# Substitutions in an antibody Fv against a Legionella metal-binding protein

The target is a metal-binding protein from Legionella, possibly a single domain of it: MKICLKTLAKEANAQSFAIRLDHRLPPHVDGVCQLVCDIQVEERNDYYLLSLQARGDVRIICQRCLTAFPFLYENQTQIAICSQDEIAERLMEQYECIVLPGSQVDLTEILIDDLYLFTPEKHENLEDCDVETRSFIHEENEMHS

The starting Fv, with each chain numbered sequentially, is: VH: QVQLQESGAEVMKPGASVKISCKATGYNFKIYFLEWVKQRPGHGLEWIGEINPLFGYTYYNEKFKGKATFTADTSSNTAYMQLSSLTSEDSAVYYCARLQEDDDYWGQGTTLTVSS VL: DIELTQSPATLSVTPGDSVSLSCRASQSIRSNLHWYQQKSHESPRLLIKYATELQSGIPSRFSGSGSGTDFTLSINSVETEDFGMYFCQQSRSLPFTFGGGTKLEIK

A model of the two together, with the target as the first chain:
């Protein structure tokens, strides 16, 4: 999904929308991914500041047990979109920077990169990995109640 | 209180076009894909595709490319599906739906009859 | 596209019977399979999501099992309100696809 920075910079408030990610997903992300995003673009003198919040239920294939589990994904990203490397070099201590020749940015690419960086590759706890263990614990509780 | 209200039944001639509406209430129309599903008598359900209402981003099942066209109007919270070059194969019940997240919501269905 | 094959096409039972409906995928969809019920003159309704997760408000006599390519919807002690059509649907990839359905009818 390509968006126009100039058009969005004219909006006073963040815009909320759904996006579906269906290609180039991390190997540990299972199936088609849907996120709800809030986007705000601020025009500065020589760059755009893109603020992006994304949330949704992401299915993760645990790399330990190979069982999929739900993960509540939430992420915030600020990116300075610059027309020249010199502008990006000035801003790199404050913002993540992307150098682009125009005012179009591919939002899908940003969100896919964030999925690679900010999703787990396995269950946090070993006991969560074993579906038979969870089923066994449930059956044991029913016998005692 | 999520509701999807579809337009009424249509009787059309072969070769015509029809536009089915789906008015959404009780939720934020912008943050959910709206799905379109076809059901023919004696056949299963077919996913036609979906629209992101805010940006007009659409995905079409390849089977329906050139047949179906989706639009949405965020000022009226209404999605539209246009079916072109109608044939008897297009006679079906058409649903709009919100199938994302933990809950599903369906319109009541729009019956389209294409007869010569 | 991922094909879903449901069997049997029709299942005739007496209330109180326990039944199993099959859905087979043309390739692995892991657990990205969902089951819907459609009663006569009604819109579809989600029963089971992600192969095994029972939807809120659905009776516990419904259960789902399977992963990969072979999936089962089970109804323990069928009630008269359960007669109708049952569809599986995959969400592994676009386009989303449905199975051809199983009609559950009274014997």
């Amino acid at each position: 999904m390509k968006i126009c920075l100039k058009t969005l910079a004219k909006e006073a408030n963040a815009q909320s929308f759904a996006i579906r990610l269906d290609h180039r997903l991390p190997p540990h992300v299972d199936g088609v991914c849907q996120l709800v995003c809030d986007i705000q673009v601020e025009e500065r003198n020589d760059y755009y500041l893109l603020s992006l919040q994304a949330r949704g239920d992401v299915r993760i294939i645990c790399q330990r047990c190979l069982t999929a589990f739900p993960f509540l994904y939430e992420n915030q990203t600020q990116i300075a979109i610059c027309s020249q490397d010199e502008i990006a070099e000035r801003l790199m201590e404050q913002y993540e920077c992307i150098v682009l020749p125009g005012s179009q940015v591919d939002l899908t690419e940003i969100l896919i990169d964030d999925l690679y960086l900010f999703t787990p590759e396995k269950h946090e706890n070993l006991e969560d990995c074993d579906v038979e263990t969870r089923s066994f614990i449930h059956e044991e509780n029913e016998m005692h109640s | 209180q999520v509701q999807l209200q579809e337009s009424g039944a249509e009787v059309m001639k072969p070769g015509a076009s029809v536009k089915i509406s789906c008015k959404a209430t009780g939720y934020n129309f912008k943050i959910y894909f709206l799905e379109w599903v076809k059901q023919r008598p004696g056949h299963g359900l077919e996913w036609i595709g979906e629209i992101n209402p805010l940006f007009g981003y659409t995905y079409y099942n390849e089977k329906f490319k050139g047949k179906a066209t989706f639009t949405a109007d965020t000022s009226s919270n209404t999605a539209y599906m246009q079916l072109s070059s109608l044939t008897s194969e297009d006679s079906a019940v058409y649903y709009c739906a919100r199938l994302q997240e933990d809950d599903d919501y369906w319109g009541q269905g729009t019956t389209l009859t294409v007869s010569s | 596209d991922i094909e879903l094959t449901q069997s049997p096409a029709t299942l005739s039972v007496t209330p109180g019977d326990s039944v199993s409906l099959s859905c087979r995928a043309s390739q692995s969809i892991r657990s990205n399979l969902h089951w819907y019920q459609q009663k006569s003159h009604e819109s579809p309704r989600l029963l089971i999501k992600y192969a095994t997760e029972l939807q809120s408000g659905i009776p516990s006599r419904f259960s789902g099992s399977g992963s990969g390519t072979d999936f089962t919807l089970s109804i323990n002690s069928v009630e008269t309100e359960d007669f109708g059509m049952y569809f599986c649907q995959q969400s592994r990839s676009l386009p989303f696809t449905f199975g051809g359905g199983t009609k559950l009818e009274i014997k």

All structures and effects on binding described here are computed predictions, not laboratory measurements.

## Heavy-chain K30W and light-chain R92L

With heavy-chain K30W and light-chain R92L, predicted binding is essentially unchanged from the starting design. In CDR-H1, tryptophan only grazes the target's S16–A18 strand, much as lysine does. In CDR-L3, position 92 hydrogen-bonds to target V32 through its backbone, which leucine does as well as arginine. The starting Fv remains the working design.

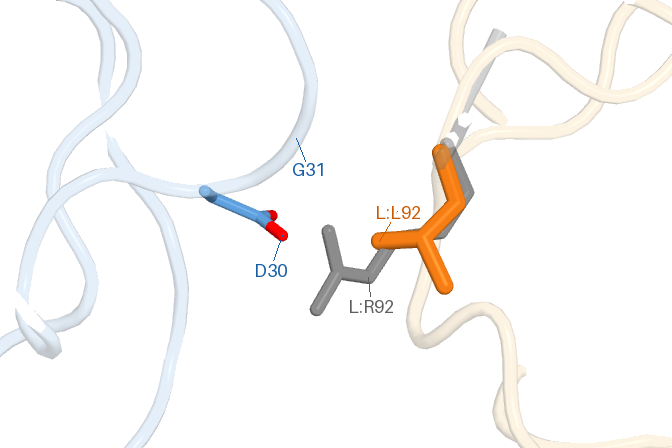
Light-chain R92L near target D30 and G31, with the old side chain gray, the new one orange and target residues blue. Throughout, dashed lines are the polar contacts of just the one model drawn; the text goes by what most predictions agree on, which may be fewer bonds.

## Heavy-chain E50D with light-chain S93P and F96Y

Heavy-chain E50D with light-chain S93P and F96Y weakens predicted binding. The shorter aspartate in CDR-H2 keeps the salt bridge to target R20 but stops packing against it, and heavy-chain E35 loses its own bridge to that arginine. In CDR-L3, tyrosine only skims target R20 and V32, where phenylalanine packs, and proline gives up serine's faint contact with V32. New light-chain hydrogen bonds to the backbone of target V29 and G31 apparently cannot offset the looser hold on R20. None is kept.

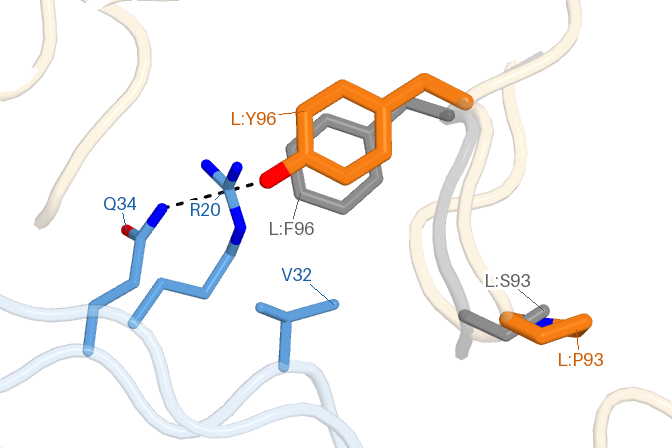
Light-chain F96Y and S93P with target R20, V32 and Q34.

## Heavy-chain Y32Q and light-chain S93T

The predicted affinity with heavy-chain Y32Q and light-chain S93T trails that of the working design. Both positions have only marginal contacts before and after, the first around target A18 and the second with target V32. Heavy-chain I31 trades packing on target V36 for packing on F17 and a backbone hydrogen bond to A18. These contacts do not clearly explain the decline, and the pair is dropped.

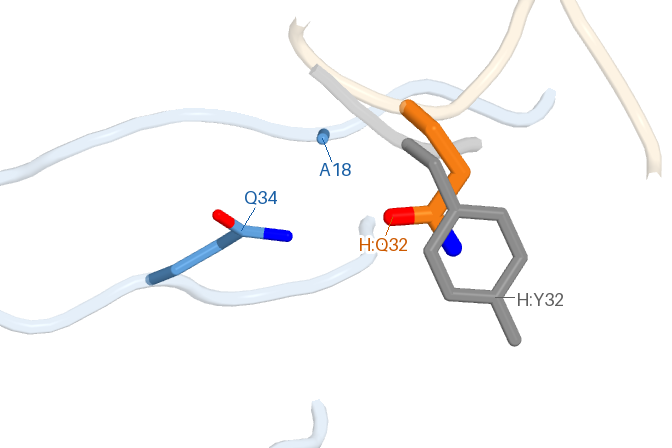
Heavy-chain Y32Q with target A18 and Q34.

## Light-chain N32Y

Applied to this binder, light-chain N32Y is predicted to be detrimental. The CDR-L1 tyrosine keeps asparagine's hydrogen bond to target D30, adds one to target R59 and packs against both. However, light-chain E53 loses its salt bridge to R59, and light-chain F96 no longer packs on target V32. The large ring may win its contacts by disturbing those of its neighbours, so asparagine stays.

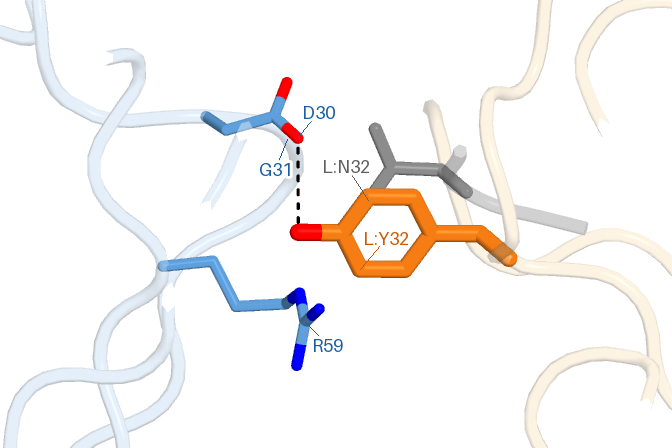
Light-chain N32Y with target D30, G31 and R59.

## Heavy-chain I31E and light-chain R92K

Heavy-chain I31E with light-chain R92K seems to help binding in the model. The CDR-H1 glutamate preserves isoleucine's packing on target S16 and V36 and adds a salt bridge to target R55, although it also sits near the like-charged target D38. The lysine loses the backbone hydrogen bond to target V32 and only brushes that loop. The new salt bridge is the likelier source of the gain, but neither substitution is tested alone. Both enter the working design.

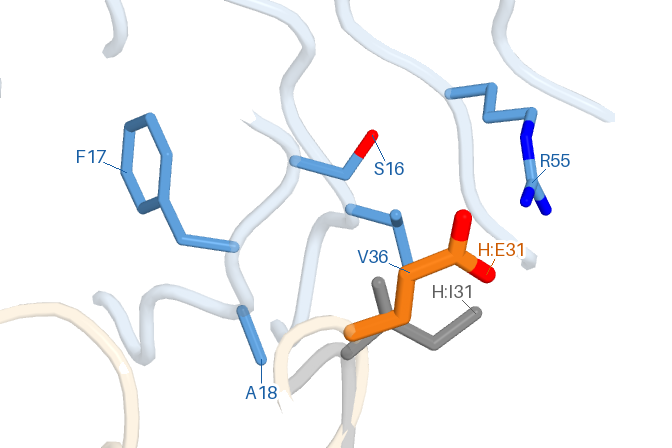
Heavy-chain I31E with target S16, F17, A18, V36 and R55.

## Heavy-chain N52D with light-chain Y50W and E53A

Modelled binding by the variant carrying heavy-chain N52D and light-chain Y50W and E53A resembles that of the working design. The CDR-H2 aspartate loses asparagine's hydrogen bond to the target A18 backbone and packs on target M1 instead, while heavy-chain F55 reaches target L8. In CDR-L2, tryptophan packs on target R59 as tyrosine does, and alanine removes the salt bridge to it. That bridge therefore looks dispensable, at least in this combination. The working design is unchanged.

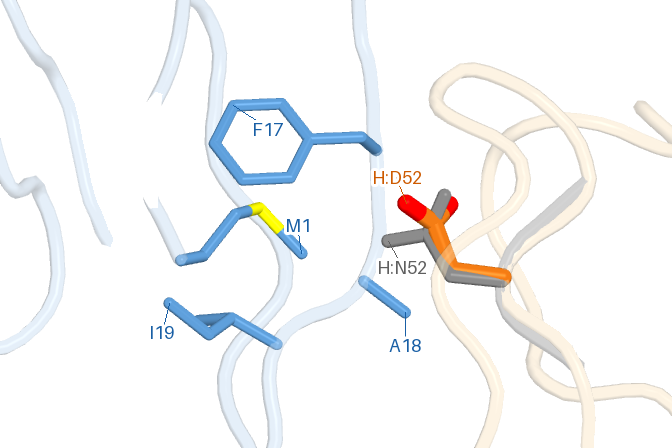
Heavy-chain N52D with target M1, F17, A18 and I19.

## Heavy-chain E31A and L54F

With heavy-chain E31A and L54F, predicted binding holds level. Alanine gives up the salt bridge to target R55 and the packing on V36, but escapes target D38 and gains a backbone hydrogen bond to A18. In CDR-H2, phenylalanine extends leucine's packing on target F17 to Q15 and the helical L8. A loss at one position may cancel a gain at the other, or both may be neutral. Neither is adopted from this design.

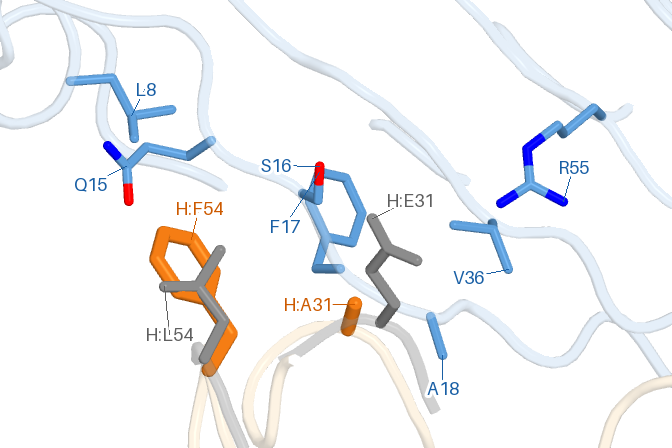
Heavy-chain E31A and L54F with target L8, Q15, S16, F17, A18, V36 and R55.

## Light-chain S31T and Y50A

Light-chain S31T with Y50A weakens predicted binding. The CDR-L1 threonine turns serine's faint contact with target R59 into a hydrogen bond, but alanine removes the ring that packs on this arginine. Amid other shifts, heavy-chain F33 stops packing on target Q34 and heavy-chain E101 approaches the like-charged target D57. Since tryptophan is tolerated at light-chain 50, the missing aromatic face is a plausible cause. Both are discarded.

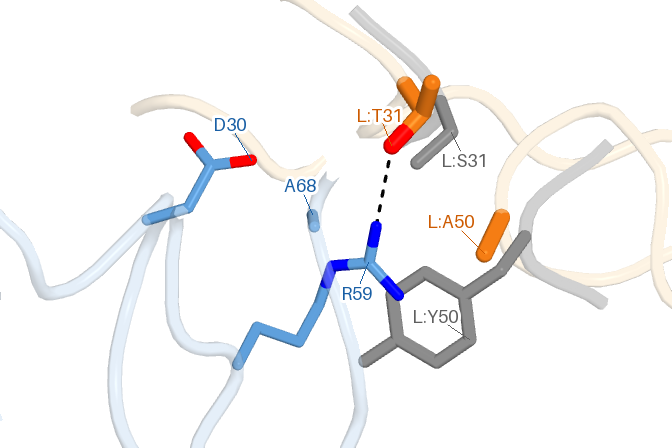
Light-chain S31T and Y50A with target D30, R59 and A68.

## Heavy-chain K30I and E35D with light-chain Y50R

The predicted affinity with heavy-chain K30I and E35D and light-chain Y50R falls far below that of the working design. The model cannot place this Fv reliably, so there are no new contacts to read. K30I replaces a lysine that hardly meets the target, E35D shortens an acid that pairs with target R20, and Y50R puts a positive charge where a ring lies against target R59. The last two are chemically suspect, but the blame cannot be assigned. All are set aside.

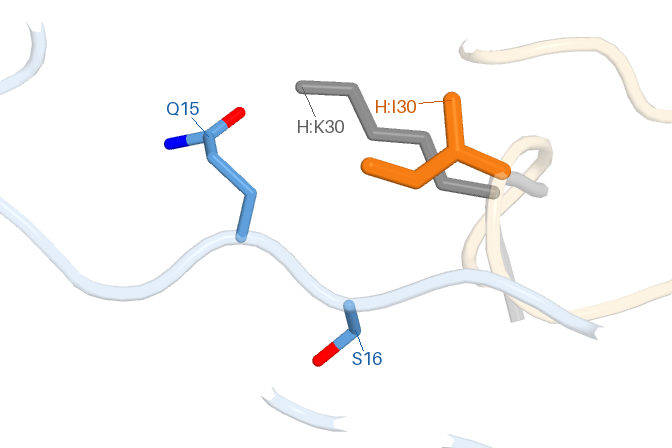
Heavy-chain K30I with target Q15 and S16.

## Light-chain F96W

On this binder, light-chain F96W is predicted to be neutral. Tryptophan packs on target R20 and V32 just as phenylalanine does. The site seems to have room for a larger ring without rewarding it, and phenylalanine stays.

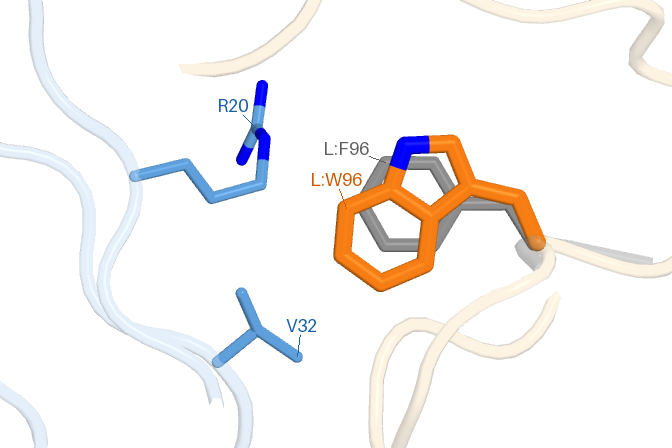
Light-chain F96W with target R20 and V32.

## Heavy-chain K30T

Heavy-chain K30T appears to help modelled binding. Where lysine only grazes the target strand from Q15 to A18, threonine hydrogen-bonds to the S16 backbone, and its own backbone bonds to that of A18. A short hydroxyl-bearing side chain probably lets CDR-H1 settle against the strand's polar groups, which neither lysine nor the earlier tryptophan achieves. The gain belongs to this substitution alone, and it joins the working design.

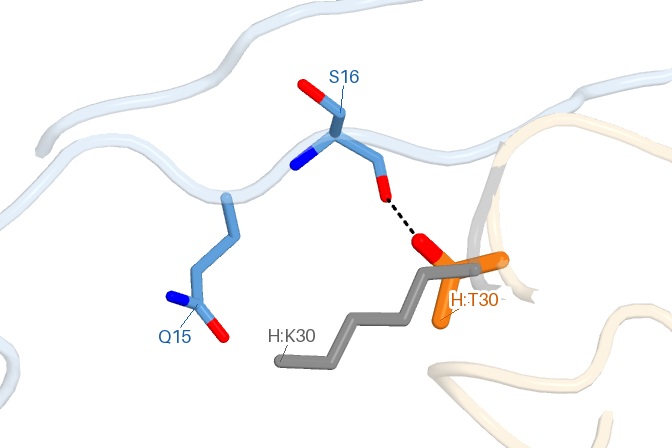
Heavy-chain K30T with target Q15 and S16.

## Heavy-chain Y32L and F55L with light-chain S91T

Predicted binding by the variant with heavy-chain Y32L and F55L and light-chain S91T trails that of the working design. Heavy-chain 32 and light-chain 91 remain peripheral. In CDR-H2, F55 spans target M1, I3, L8 and F17, whereas leucine reaches only M1 and F17. The backbone bond to target A18 also shifts from heavy-chain T30 to E31, and heavy-chain E35 loses its bridge to target R20. Poorer coverage of the hydrophobic patch likely contributes, though it is not isolated. None is retained.

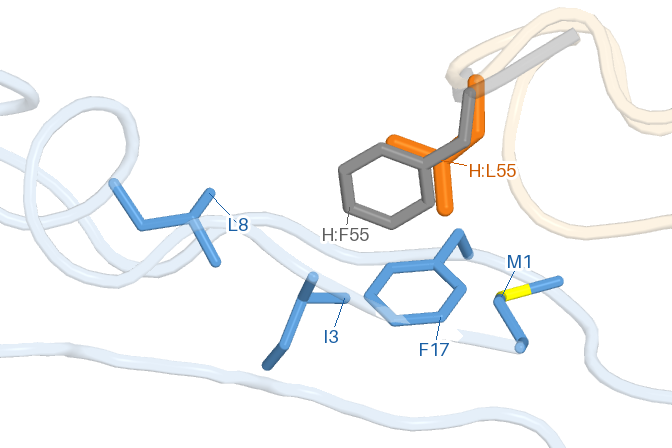
Heavy-chain F55L with target M1, I3, L8 and F17.

## Heavy-chain E101L and light-chain N32G

With heavy-chain E101L and light-chain N32G, predicted binding stays about the same. The CDR-H3 leucine gives up glutamate's faint contact with target V36, and heavy-chain D102 is no longer close to the like-charged target D57. Glycine removes the hydrogen bond to target D30, while light-chain K92 gains packing on target G31. Light-chain 32 thus seems to tolerate a missing side chain better than a bulky tyrosine. The working design stands.

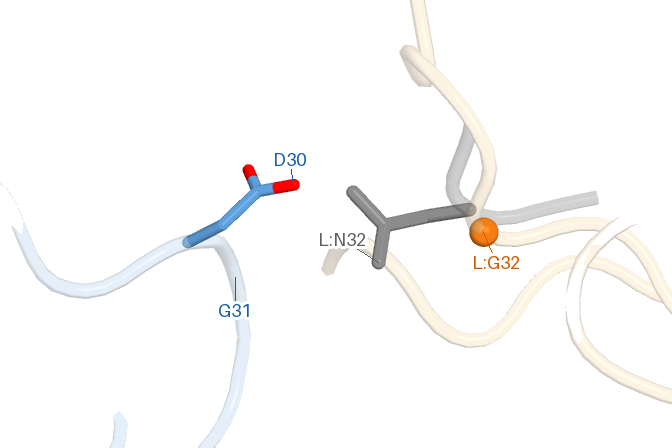
Light-chain N32G with target D30 and G31.

## Heavy-chain N52T, L54F and Y57D

Together, heavy-chain N52T, L54F and Y57D improve predicted binding. Within CDR-H2, threonine preserves the hydrogen bond to the target A18 backbone. Phenylalanine packs on target L8 and Q15 in place of leucine's contact with F17, and the neighbouring heavy-chain F55 now reaches target L107. Aspartate keeps tyrosine's packing on target M1 but loses its hydrogen bond to the target K2 backbone. Wider hydrophobic coverage is a reasonable explanation, but L54F brings no net gain when paired with E31A, so the credit stays with the group. All three enter the working design.

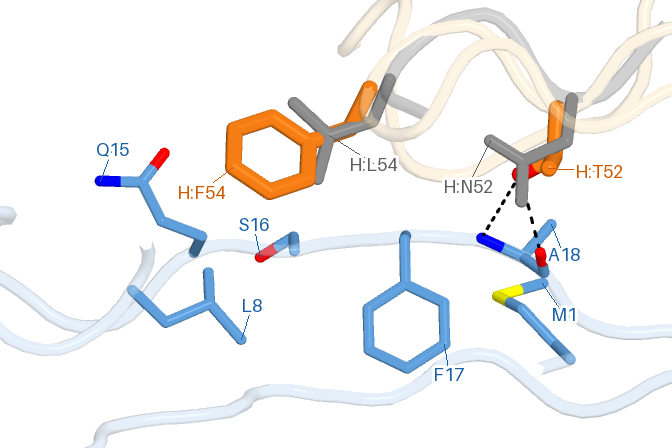
Heavy-chain L54F and N52T with target M1, L8, Q15, S16, F17 and A18.

## Heavy-chain E101L

The predicted affinity with heavy-chain E101L alone roughly equals that of the working design. The glutamate now lies near target D57, and leucine removes that like-charge pairing without making a lasting contact of its own. Light-chain K92 also loses a backbone bond to target V32 that it has regained in the working design. Any repulsion seems mild or its relief is offset, and glutamate stays.

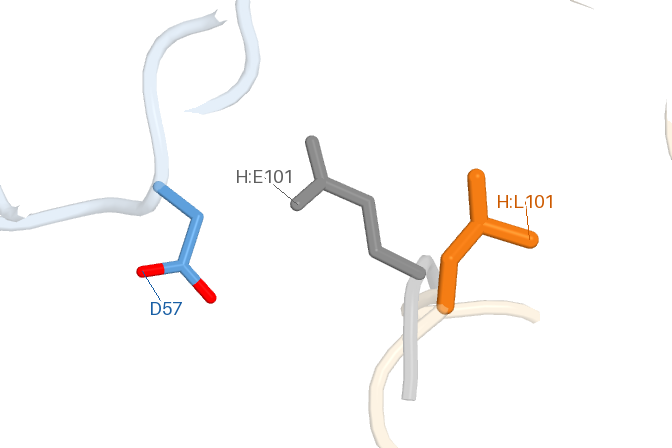
Heavy-chain E101L with target D57.

## Heavy-chain L34M and light-chain S91D

Applied together, heavy-chain L34M and light-chain S91D are predicted to be neutral. Neither leucine nor methionine at this CDR-H1 position engages the target. In CDR-L3, serine brushes target G31 and V32, and aspartate only V32. Little seems to be at stake at either position, and neither substitution is kept.

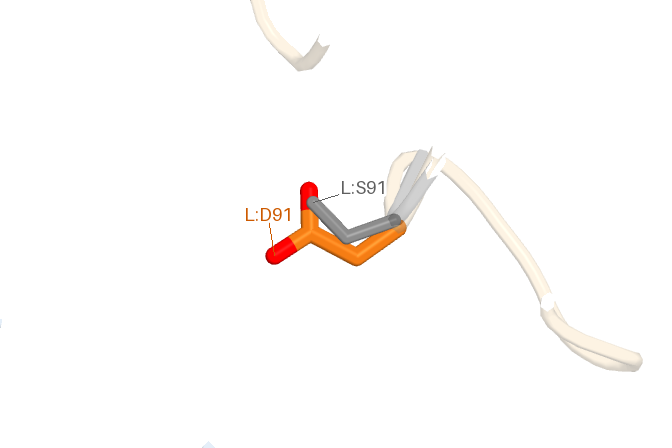
Close-up of light-chain S91D, with no target residue near enough to be drawn.

## Heavy-chain E101N and light-chain F96D

Heavy-chain E101N with light-chain F96D seems to hurt modelled binding severely. Asparagine removes the like charge near target D57 and just reaches target Q34. Aspartate loses all of phenylalanine's packing on target R20 and V32 and forms no salt bridge with the arginine. Heavy-chain F33 and F55 also lose packing on target Q34 and L107 respectively, and light-chain K92 loses its backbone bond to V32. Because leucine is tolerated at heavy-chain 101, the lost ring is the likelier cause. Both are rejected.

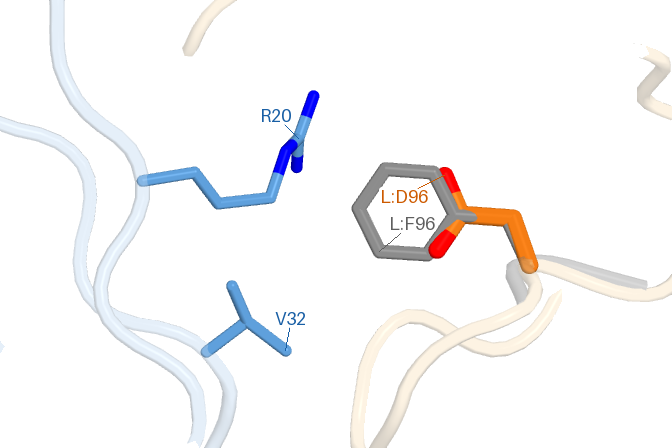
Light-chain F96D with target R20 and V32.

## The final design

The best design carries heavy-chain K30T, I31E, N52T, L54F and Y57D with light-chain R92K. It is predicted to bind far better than the starting Fv, and its interface is modelled with confidence.

Its sequence is: VH: QVQLQESGAEVMKPGASVKISCKATGYNFTEYFLEWVKQRPGHGLEWIGEITPFFGDTYYNEKFKGKATFTADTSSNTAYMQLSSLTSEDSAVYYCARLQEDDDYWGQGTTLTVSS VL: DIELTQSPATLSVTPGDSVSLSCRASQSIRSNLHWYQQKSHESPRLLIKYATELQSGIPSRFSGSGSGTDFTLSINSVETEDFGMYFCQQSKSLPFTFGGGTKLEIK

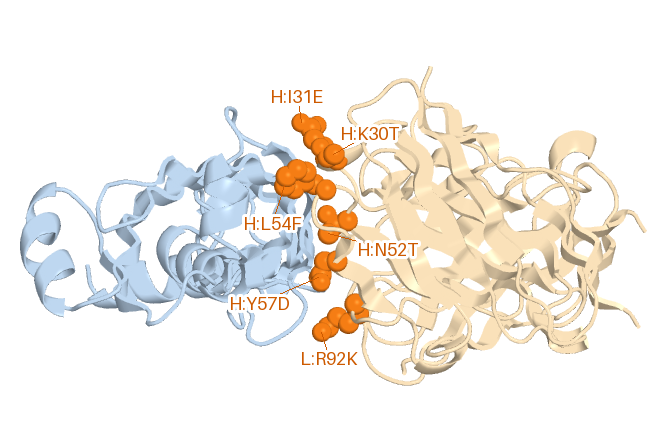
The final complex, with the target pale blue, the binder pale orange and the side chains that differ from the start shown as orange spheres.

## What the predictions favor

Around target R20, the predictions favor full-length glutamates at heavy-chain 35 and 50, with packing from heavy-chain F33 and light-chain L94 and F96. Light-chain 96 does best with phenylalanine or tryptophan. Designs that shorten either acid, or put tyrosine or aspartate at 96, fare worse, though always alongside other substitutions.

Along the target's S16–A18 strand, they favor short hydrogen-bonding side chains. Threonine at heavy-chain 30 is the only gain traced to a single substitution, and threonine or asparagine at heavy-chain 52 bonds to the A18 backbone. Glutamate at heavy-chain 31 adds a bridge to target R55.

On the hydrophobic patch of target M1, I3, L8, F17 and L107, they favor phenylalanine at heavy-chain 55, with a second at 54 as part of the combined CDR-H2 change. Against target R59, they favor an aromatic ring at light-chain 50 over alanine or arginine, while the salt bridge from light-chain E53 looks optional.

Light-chain 32, beside target D30, is best kept small, since tyrosine lowers predicted binding despite its added contacts. Removing the charge at heavy-chain 101, near target D57, brings no predicted gain.